The starting design is a nanobody (VHH) modelled against holo-[acyl-carrier-protein] synthase from Opitutae. All structures and outcomes here are computed predictions, and none comes from a binding experiment.

Target sequence: MNIRLEEGGFVLGVGTDLVDVERIRASHQRHGERFLDRVFTAVEQAYCLDHRNPYPHLAARFAAKEALSKAFSTGIGAEFAFTSLSVEHGERSQPLARLDAKGQALLEAVGGTNVLLSLTHTSTLAQAFVLIVRRPG

Starting design: EVQLLESGGGLVQPGGSLRLSCAASGRIRDGQFLAWFRQAPGKERELVSEIMTNGSLKYADSVKGRFTISRDNSKNTLYLQMNSLKPEDTAVYYCNASYFTSTDDDDYWGQGTLVTVSS

Co-folded model of the target and the binder:
């Protein structure tokens, strides 16, 4: 007996991205707050900069934005900007996707209901894995 | 590869207007950050205006309300409309296109166009 995806929801897109943490640190050092404001929401900046070493956390959020742009097959641009995804946290500290109007429009256009995130990092690398899903209901 | 060429600089009296253009060779892809910078003699290069990836526009406080950034994708051109010019706006103006991904951190700069505001 095969479990049908329709009964548990559909995966409509997948994306992943790897980011060298040092590239994020170097970009921030080179460009200052302009870099942070171009790529990260205020909520993301507040969370990441509250850490002793913010760069693995910033790199993971950067990877999440790239990964979601791949899952939508749009890349970063007019339809989906870096700040169209904001990584926030739930009650169990799990990463949650918050989308702006552009991101929400894309999600609805592809028939999706949710974006799922998984983030990980070392001191030198960060990775994000992203699913676009449609859940029953 | 992107090559940028600014034009439209010149001598203008205080209160006057100029429109700078930046023609790009090569494709300006969605997701690039497009900006104008300027550098006055003896000063550091500073951001004047930027088009953010979400489409919003950013202006330095010193030019807000007087300058307008825009682009025409069909002509592959970035513009800066400068009104109510002041002597302190005298500088070399540079067009900038940058692209930042997990693998690339490319900045492209034009050679600049001189704007002189004096009576």
């Amino acid at each position: 007996m095969n479990i049908r995806l329709e009964e548990g929801g559909f995966v409509l897109g997948v994306g992943t991205d790897l980011v060298d943490v040092e590239r994020i640190r170097a970009s921030h050092q080179r460009h200052g707050e302009r870099f942070l404001d171009r790529v990260f929401t205020a909520v993301e900046q507040a969370y990441c900069l509250d850490h002793r070493n913010p760069y693995p956390h910033l790199a993971a959020r950067f990877a999440a934005k790239e990964a979601l742009s791949k899952a939508f097959s749009t890349g970063i641009g007019a339809e989906f900007a870096f700040t169209s995804l904001s990584v926030e946290h739930g009650e169990r500290s799990q990463p949650l996707a918050r989308l702006d109007a552009k991101g929400q429009a894309l999600l609805e256009a592809v028939g999706g209901t949710n974006v799922l995130l998984s983030l990980t990092h070392t001191s030198t690398l960060a990775q994000a894995f992203v699913l676009i899903v449609r859940r029953p209901g | 590869e992107v090559q940028l060429l600014e034009s439209g600089g010149g001598l203008v009296q205080p209160g006057g207007s100029l429109r700078l253009s930046c023609a790009a060779s090569g494709r300006i892809r969605d997701g690039q950050f497009l900006a104008w910078f300027r550098q006055a003699p003896g000063k550091e290069r500073e951001l004047v205006s930027e088009i953010m990836t979400n489409g919003s526009l950013k202006y330095a406080d010193s030019v807000k309300g007087r300058f307008t950034i825009s682009r025409d994708n069909s002509k592959n051109t970035l513009y800066l409309q400068m009104n109510s010019l002041k002597p302190e706006d005298t500088a070399v103006y540079y067009c900038n296109a940058s692209y930042f991904t997990s693998t690339d951190d490319d900045d492209y700069w034009g050679q600049g166009t001189l704007v002189t505001v004096s009576s």

Residues are numbered sequentially along each chain, without an antibody numbering scheme. The binder's CDR3 lies along the target helix bearing R23, S27 and R30, with binder F100 reaching target F35 and F62. Binder E50, in CDR2, forms salt bridges with target R34 and R38, while CDR1 and CDR2 also meet the target around I76, A81 and F82.

Substitutions are always in the binder, and each mutant is compared with the incumbent, the best design so far.

## Mutant 1

Problem: Binder F33 rests against target R38 and F82, and binder D107 forms a salt bridge with target R30. What does F33->Y + D107->N do?

Solution: The mutant ranks far lower, with no reliable binding arrangement. Tyrosine may push a hydroxyl into a tight space, and asparagine gives up the charge that pairs with R30. Either could be responsible.

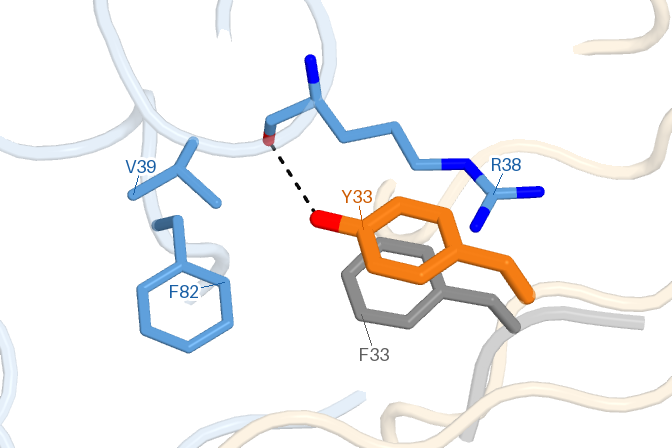
F33->Y near target R38, V39 and F82, with the old side chain gray, the new one orange and target residues blue. In every panel, a dashed line is a polar contact in that particular model; a bond that most other predictions lack is treated as absent in the text.

## Mutant 2

Problem: Binder T53 sits against target A81 and F82, and binder S98 hydrogen-bonds to target R38. How does T53->D + S98->L fare?

Solution: Predicted affinity increases greatly, making this the incumbent. D53 keeps the A81 contact and hydrogen-bonds to the F82 backbone, while L98 lies against target H31 and R34. Binder N96 gains a hydrogen bond to R34, and binder K58 now sits near R38. The backbone bond and added nonpolar surface may both help, but their shares cannot be separated.

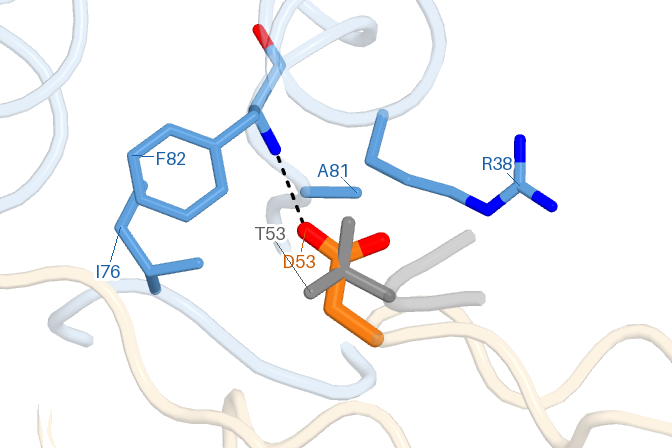
T53->D with target R38, I76, A81 and F82.

## Mutant 3

Problem: Binder T103, in CDR3, only grazes target R23. What follows from T103->E?

Solution: The ranking is essentially unchanged, and the incumbent stays. E103 also just brushes R23. An opposite charge nearby seems to offer little when no salt bridge forms.

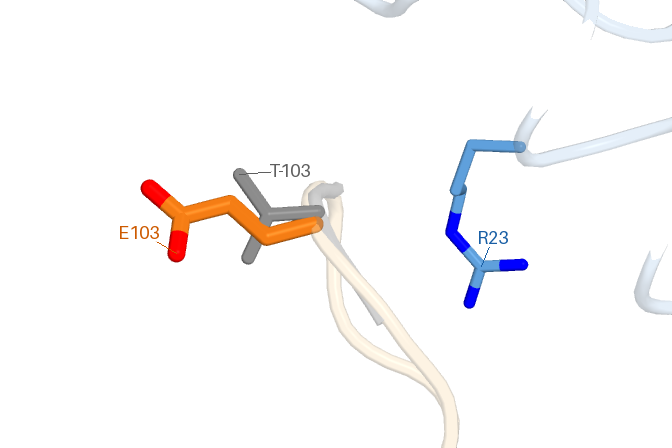
T103->E beside target R23.

## Mutant 4

Problem: Binder F100 nestles among target H31, F35, V39, F62 and F82, and the backbone of binder D104 hydrogen-bonds to target R23. What about F100->W + D104->E?

Solution: The pair is predicted to destabilize the complex severely. E104 retains the backbone bond. W100 reaches target R23, I24 and S27 but leaves H31 and F82, and binder F33 and D53 also lose F82. The larger ring probably shifts the binder, although E104 may contribute.

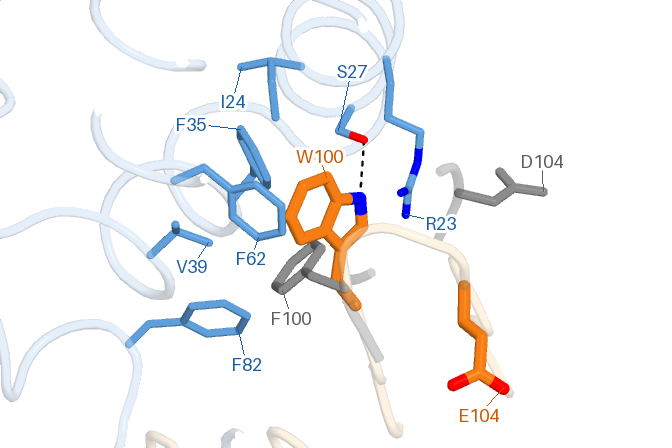
F100->W + D104->E with target R23, I24, S27, F35, V39, F62 and F82.

## Mutant 5

Problem: Binder K58, in CDR2, holds its positive charge close to target R38. What is the effect of K58->I?

Solution: This mutant ranks higher and becomes the incumbent. I58 lies against R38, and binder D30 gains contact with target A78, including a hydrogen bond to its backbone. Replacing a repulsive charge with a hydrocarbon that can cover part of the arginine is the likely benefit.

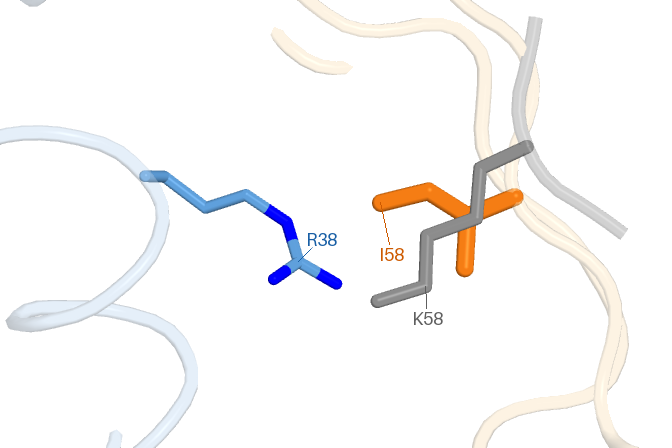
K58->I beside target R38.

## Mutant 6

Problem: Binder D30 touches target G77 and A78 and bonds to the A78 backbone, while binder S102 hydrogen-bonds to target D17. How does D30->L + S102->N compare?

Solution: Predicted affinity hardly moves, so neither substitution is kept. L30 has no lasting contact, and binder I58 slips off R38. N102 keeps the D17 bond and adds bonds to target R23 and the L18 backbone. Gains and losses may cancel, or both positions may matter little.

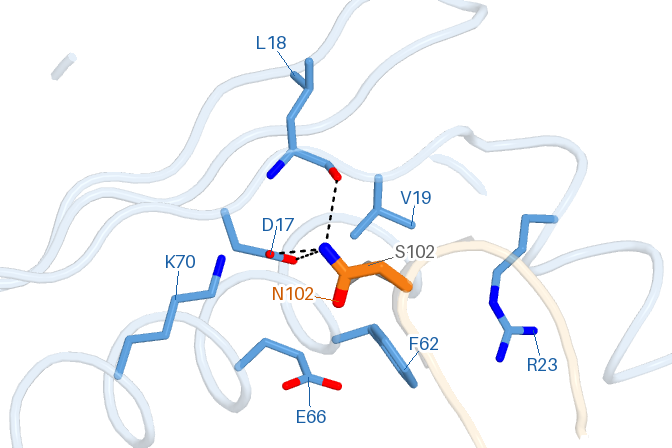
S102->N among target D17, L18, V19, R23, F62, E66 and K70.

## Mutant 7

Problem: Binder I58 leans on target R38. What happens with I58->T?

Solution: Predicted affinity decreases. T58 makes no consistent contact, binder D30 no longer rests on target A78, and binder D105 loses a salt bridge to target R23. Threonine is branched like isoleucine, but probably too short and polar to cover R38.

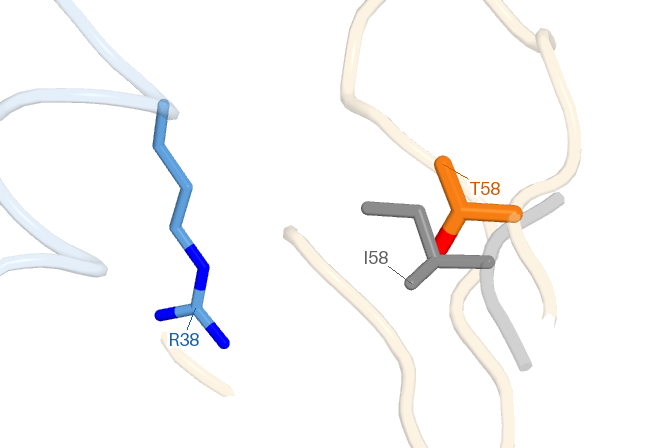
I58->T beside target R38.

## Mutant 8

Problem: Glutamine is longer than threonine and also uncharged. With binder I58 against target R38 in the incumbent, what does I58->Q do?

Solution: It ranks below the incumbent. Q58 finds no steady partner, and binder D30 again stops resting on target A78. Together, the variants at 58 suggest that nonpolar character matters beyond simply removing the lysine's charge.

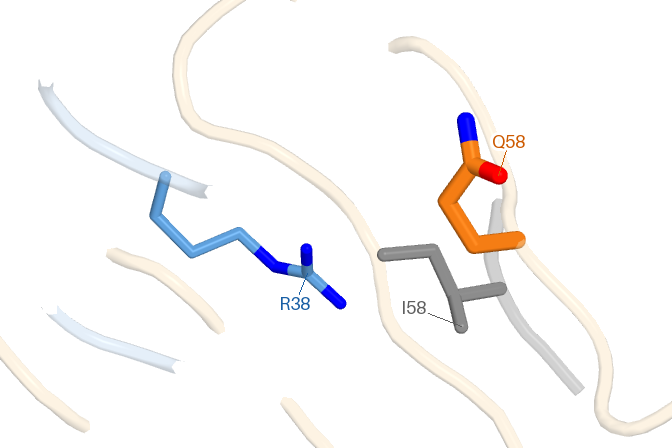
I58->Q beside target R38.

## Mutant 9

Problem: The ring of binder F33 contacts target R38 and F82. How does F33->Q fare?

Solution: The ranking drops steeply, and the binder cannot be placed with confidence. This substitution stands alone, so position 33 clearly matters to the prediction. A flat, nonpolar ring probably suits both the arginine and the phenylalanine, which would also fit the earlier tyrosine result.

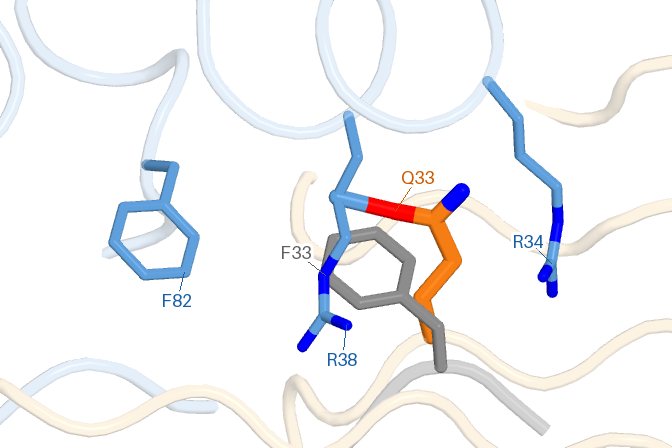
F33->Q with target R34, R38 and F82.

## Mutant 10

Problem: Binder D30 meets target G77 and A78, and binder S102 bonds to target D17. What comes of D30->L + S102->I?

Solution: The mutant ranks level with the incumbent, which remains. L30 again loses touch with the target. I102 trades the D17 hydrogen bond for close contact with target D17, V19, F62 and E66, and its backbone bonds to R23. Binder Q32 also reaches target F82. Position 102 appears to accept polar or nonpolar side chains, at least alongside L30.

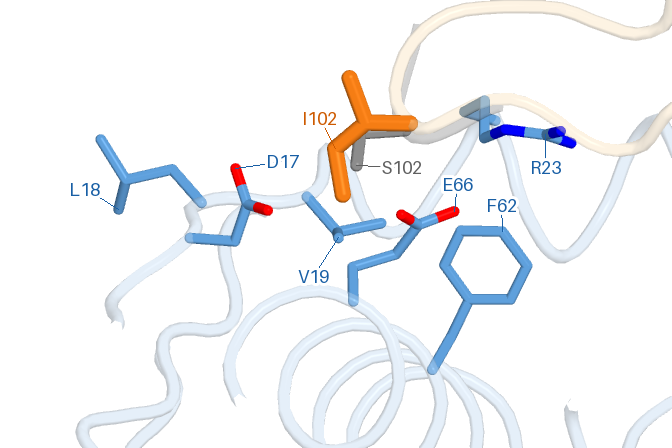
S102->I among target D17, L18, V19, R23, F62 and E66.

## Mutant 11

Problem: Binder T103 skims target R23, while binder D105 forms a salt bridge with it and hydrogen-bonds to target S27 and H31. What does T103->R + D105->S do?

Solution: The combination is predicted to destabilize the complex. R103 stays peripheral, and S105 makes only glancing contacts along the helix. Binder D30 loses target A78, and binder S102 its bond to target D17. Removing the carboxylate is a plausible cause, though added positive charge near R23 could also hurt.

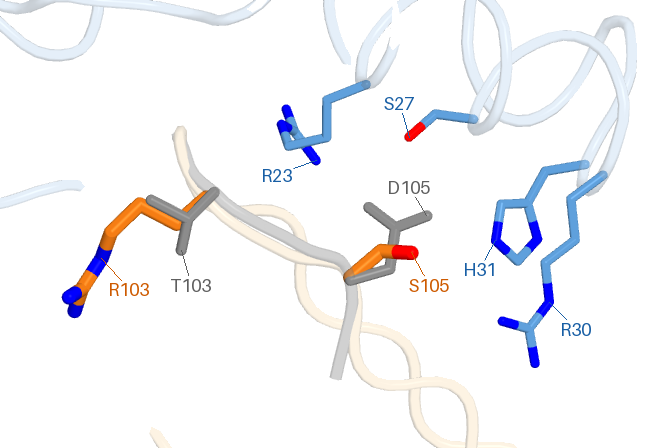
T103->R + D105->S with target R23, S27, R30 and H31.

## Mutant 12

Problem: Binder E50 pairs with target R34 and R38, and binder S102 bonds to target D17. How does E50->W + S102->I compare?

Solution: It ranks far lower, and no dependable pose emerges. Since I102 is tolerated in mutant 10, suspicion falls on W50, which puts a bulky neutral ring where an acid balanced the arginines.

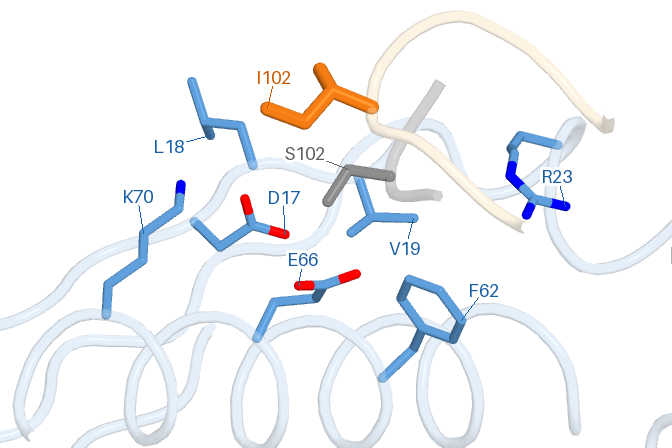
S102->I laid onto the incumbent's pose, with target D17, L18, V19, R23, F62, E66 and K70.

## Mutant 13

Problem: Binder D104 bonds through its backbone to target R23, and binder D105 engages target R23, S27 and H31. What follows from D104->Q + D105->G?

Solution: Predicted affinity decreases sharply. Neither new residue holds on to the target, and binder D30 comes away from target G77 and A78. The loop sheds negative charge beside a basic helix, and glycine may loosen its shape as well. Neither substitution is tested alone.

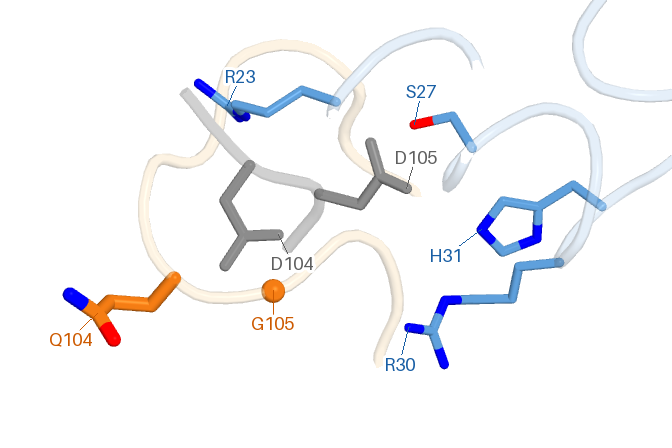
D104->Q + D105->G with target R23, S27, R30 and H31.

## Mutant 14

Problem: Binder Q32 has no regular target partner, and binder T103 just brushes target R23. What is the effect of Q32->W + T103->E?

Solution: There is no appreciable change in rank, and the incumbent stands. W32 remains unengaged and E103 marginal. A large aromatic side chain apparently adds nothing without a surface to lie against.

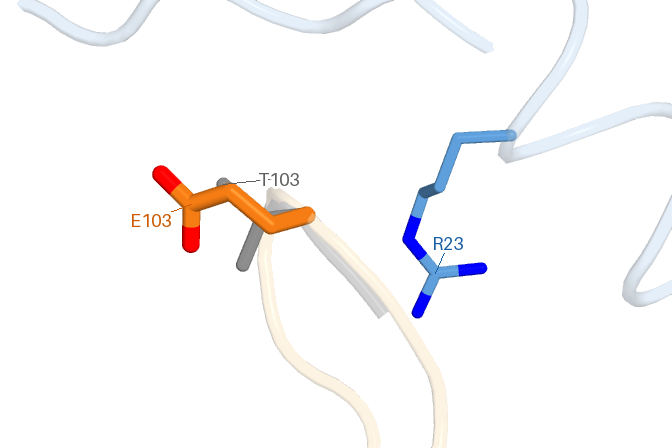
T103->E beside target R23.

## Mutant 15

Problem: Binder D30 rests on target G77 and A78 and bonds to the A78 backbone. What happens with D30->E?

Solution: Predicted affinity stays about the same, so D30 is retained. The longer E30 loses the hydrogen bond and only skims both residues. As with the leucine mutants, this suggests that the contact contributes little.

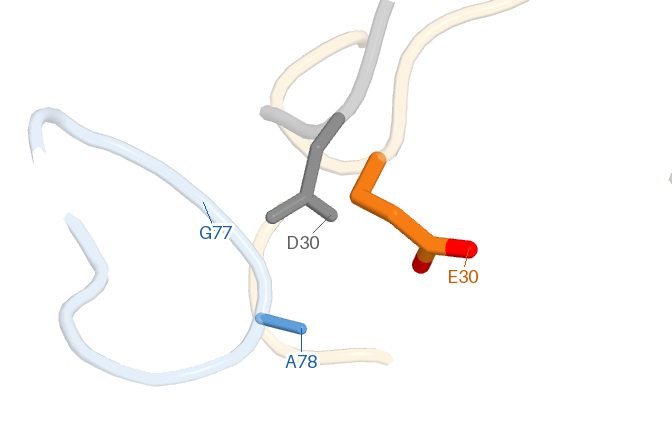
D30->E with target G77 and A78.

## Mutant 16

Problem: Binder E50 forms salt bridges with target R34 and R38, and binder L98 lies against target H31 and R34. How does E50->Y + L98->V fare?

Solution: The mutant falls far below the incumbent. Y50 touches R34 and hydrogen-bonds to target D37, while V98 reaches only H31. Binder D53 now pairs with R38, binder M52 moves from R38 to D37, and binder F33 loses target F82. Losing the acid at 50 probably rearranges the interface, though the shorter valine may share the blame.

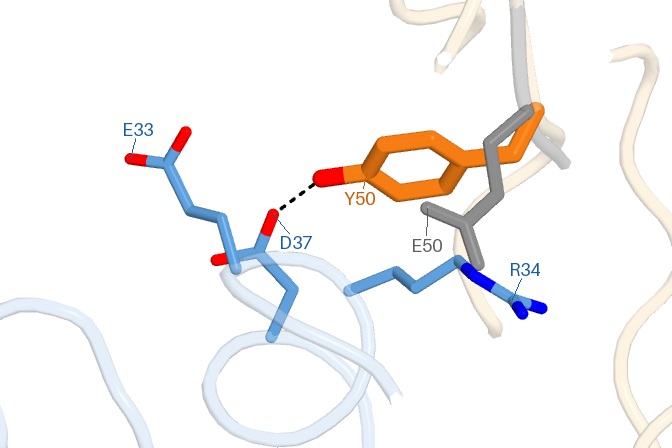
E50->Y with target E33, R34 and D37, the old binder laid onto the new pose.

## Mutant 17

Problem: Binder M52 lies against target R38, and binder T103 grazes target R23. What does M52->L + T103->E do?

Solution: The pair is predicted to stabilize the complex and becomes the incumbent. L52 still contacts R38, and E103 remains marginal. Because T103->E alone makes no difference in mutant 3, L52 is the likelier source. The contacts do not explain the gain: binder I58 actually leaves R38, and binder D30 no longer rests on target A78. Leucine's lower flexibility may help.

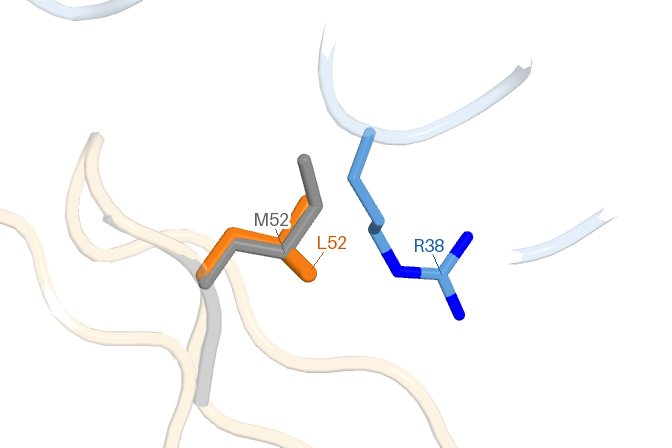
M52->L beside target R38.

## What the target wants

The best design overall is mutant 17, which carries M52->L + T53->D + K58->I + S98->L + T103->E. It ranks far above the start, and its interface is predicted with confidence.

Final design: EVQLLESGGGLVQPGGSLRLSCAASGRIRDGQFLAWFRQAPGKERELVSEILDNGSLIYADSVKGRFTISRDNSKNTLYLQMNSLKPEDTAVYYCNALYFTSEDDDDYWGQGTLVTVSS

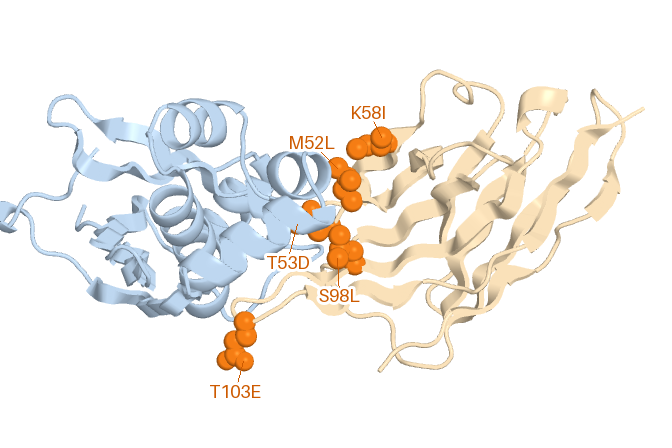
The whole final complex, with the target pale blue, the binder pale orange and side chains that differ from the start as orange spheres.

The predictions favor meeting target R34 and R38 with an acid at binder position 50, surrounded by nonpolar side chains: F33, L52 and L98. Isoleucine is preferred at 58 over lysine, threonine or glutamine, although its direct contact is absent from the final model. Binder D53, which arrives together with L98, bonds to the backbone of target F82.

In CDR3, they favor F100 in the hydrophobic patch of target F35, V39, F62 and F82, and aspartates at 104 and 105. Binder D104 holds target R23 through its backbone, while D105 engages target R23, S27, R30 and H31. Binder positions 30, 32, 102 and 103 look more permissive.

The predictions argue against a polar replacement for F33 or a positive charge near target R38. On the evidence of paired substitutions, they also disfavor aromatics at 50, a larger ring at 100 and stripping the acids from CDR3.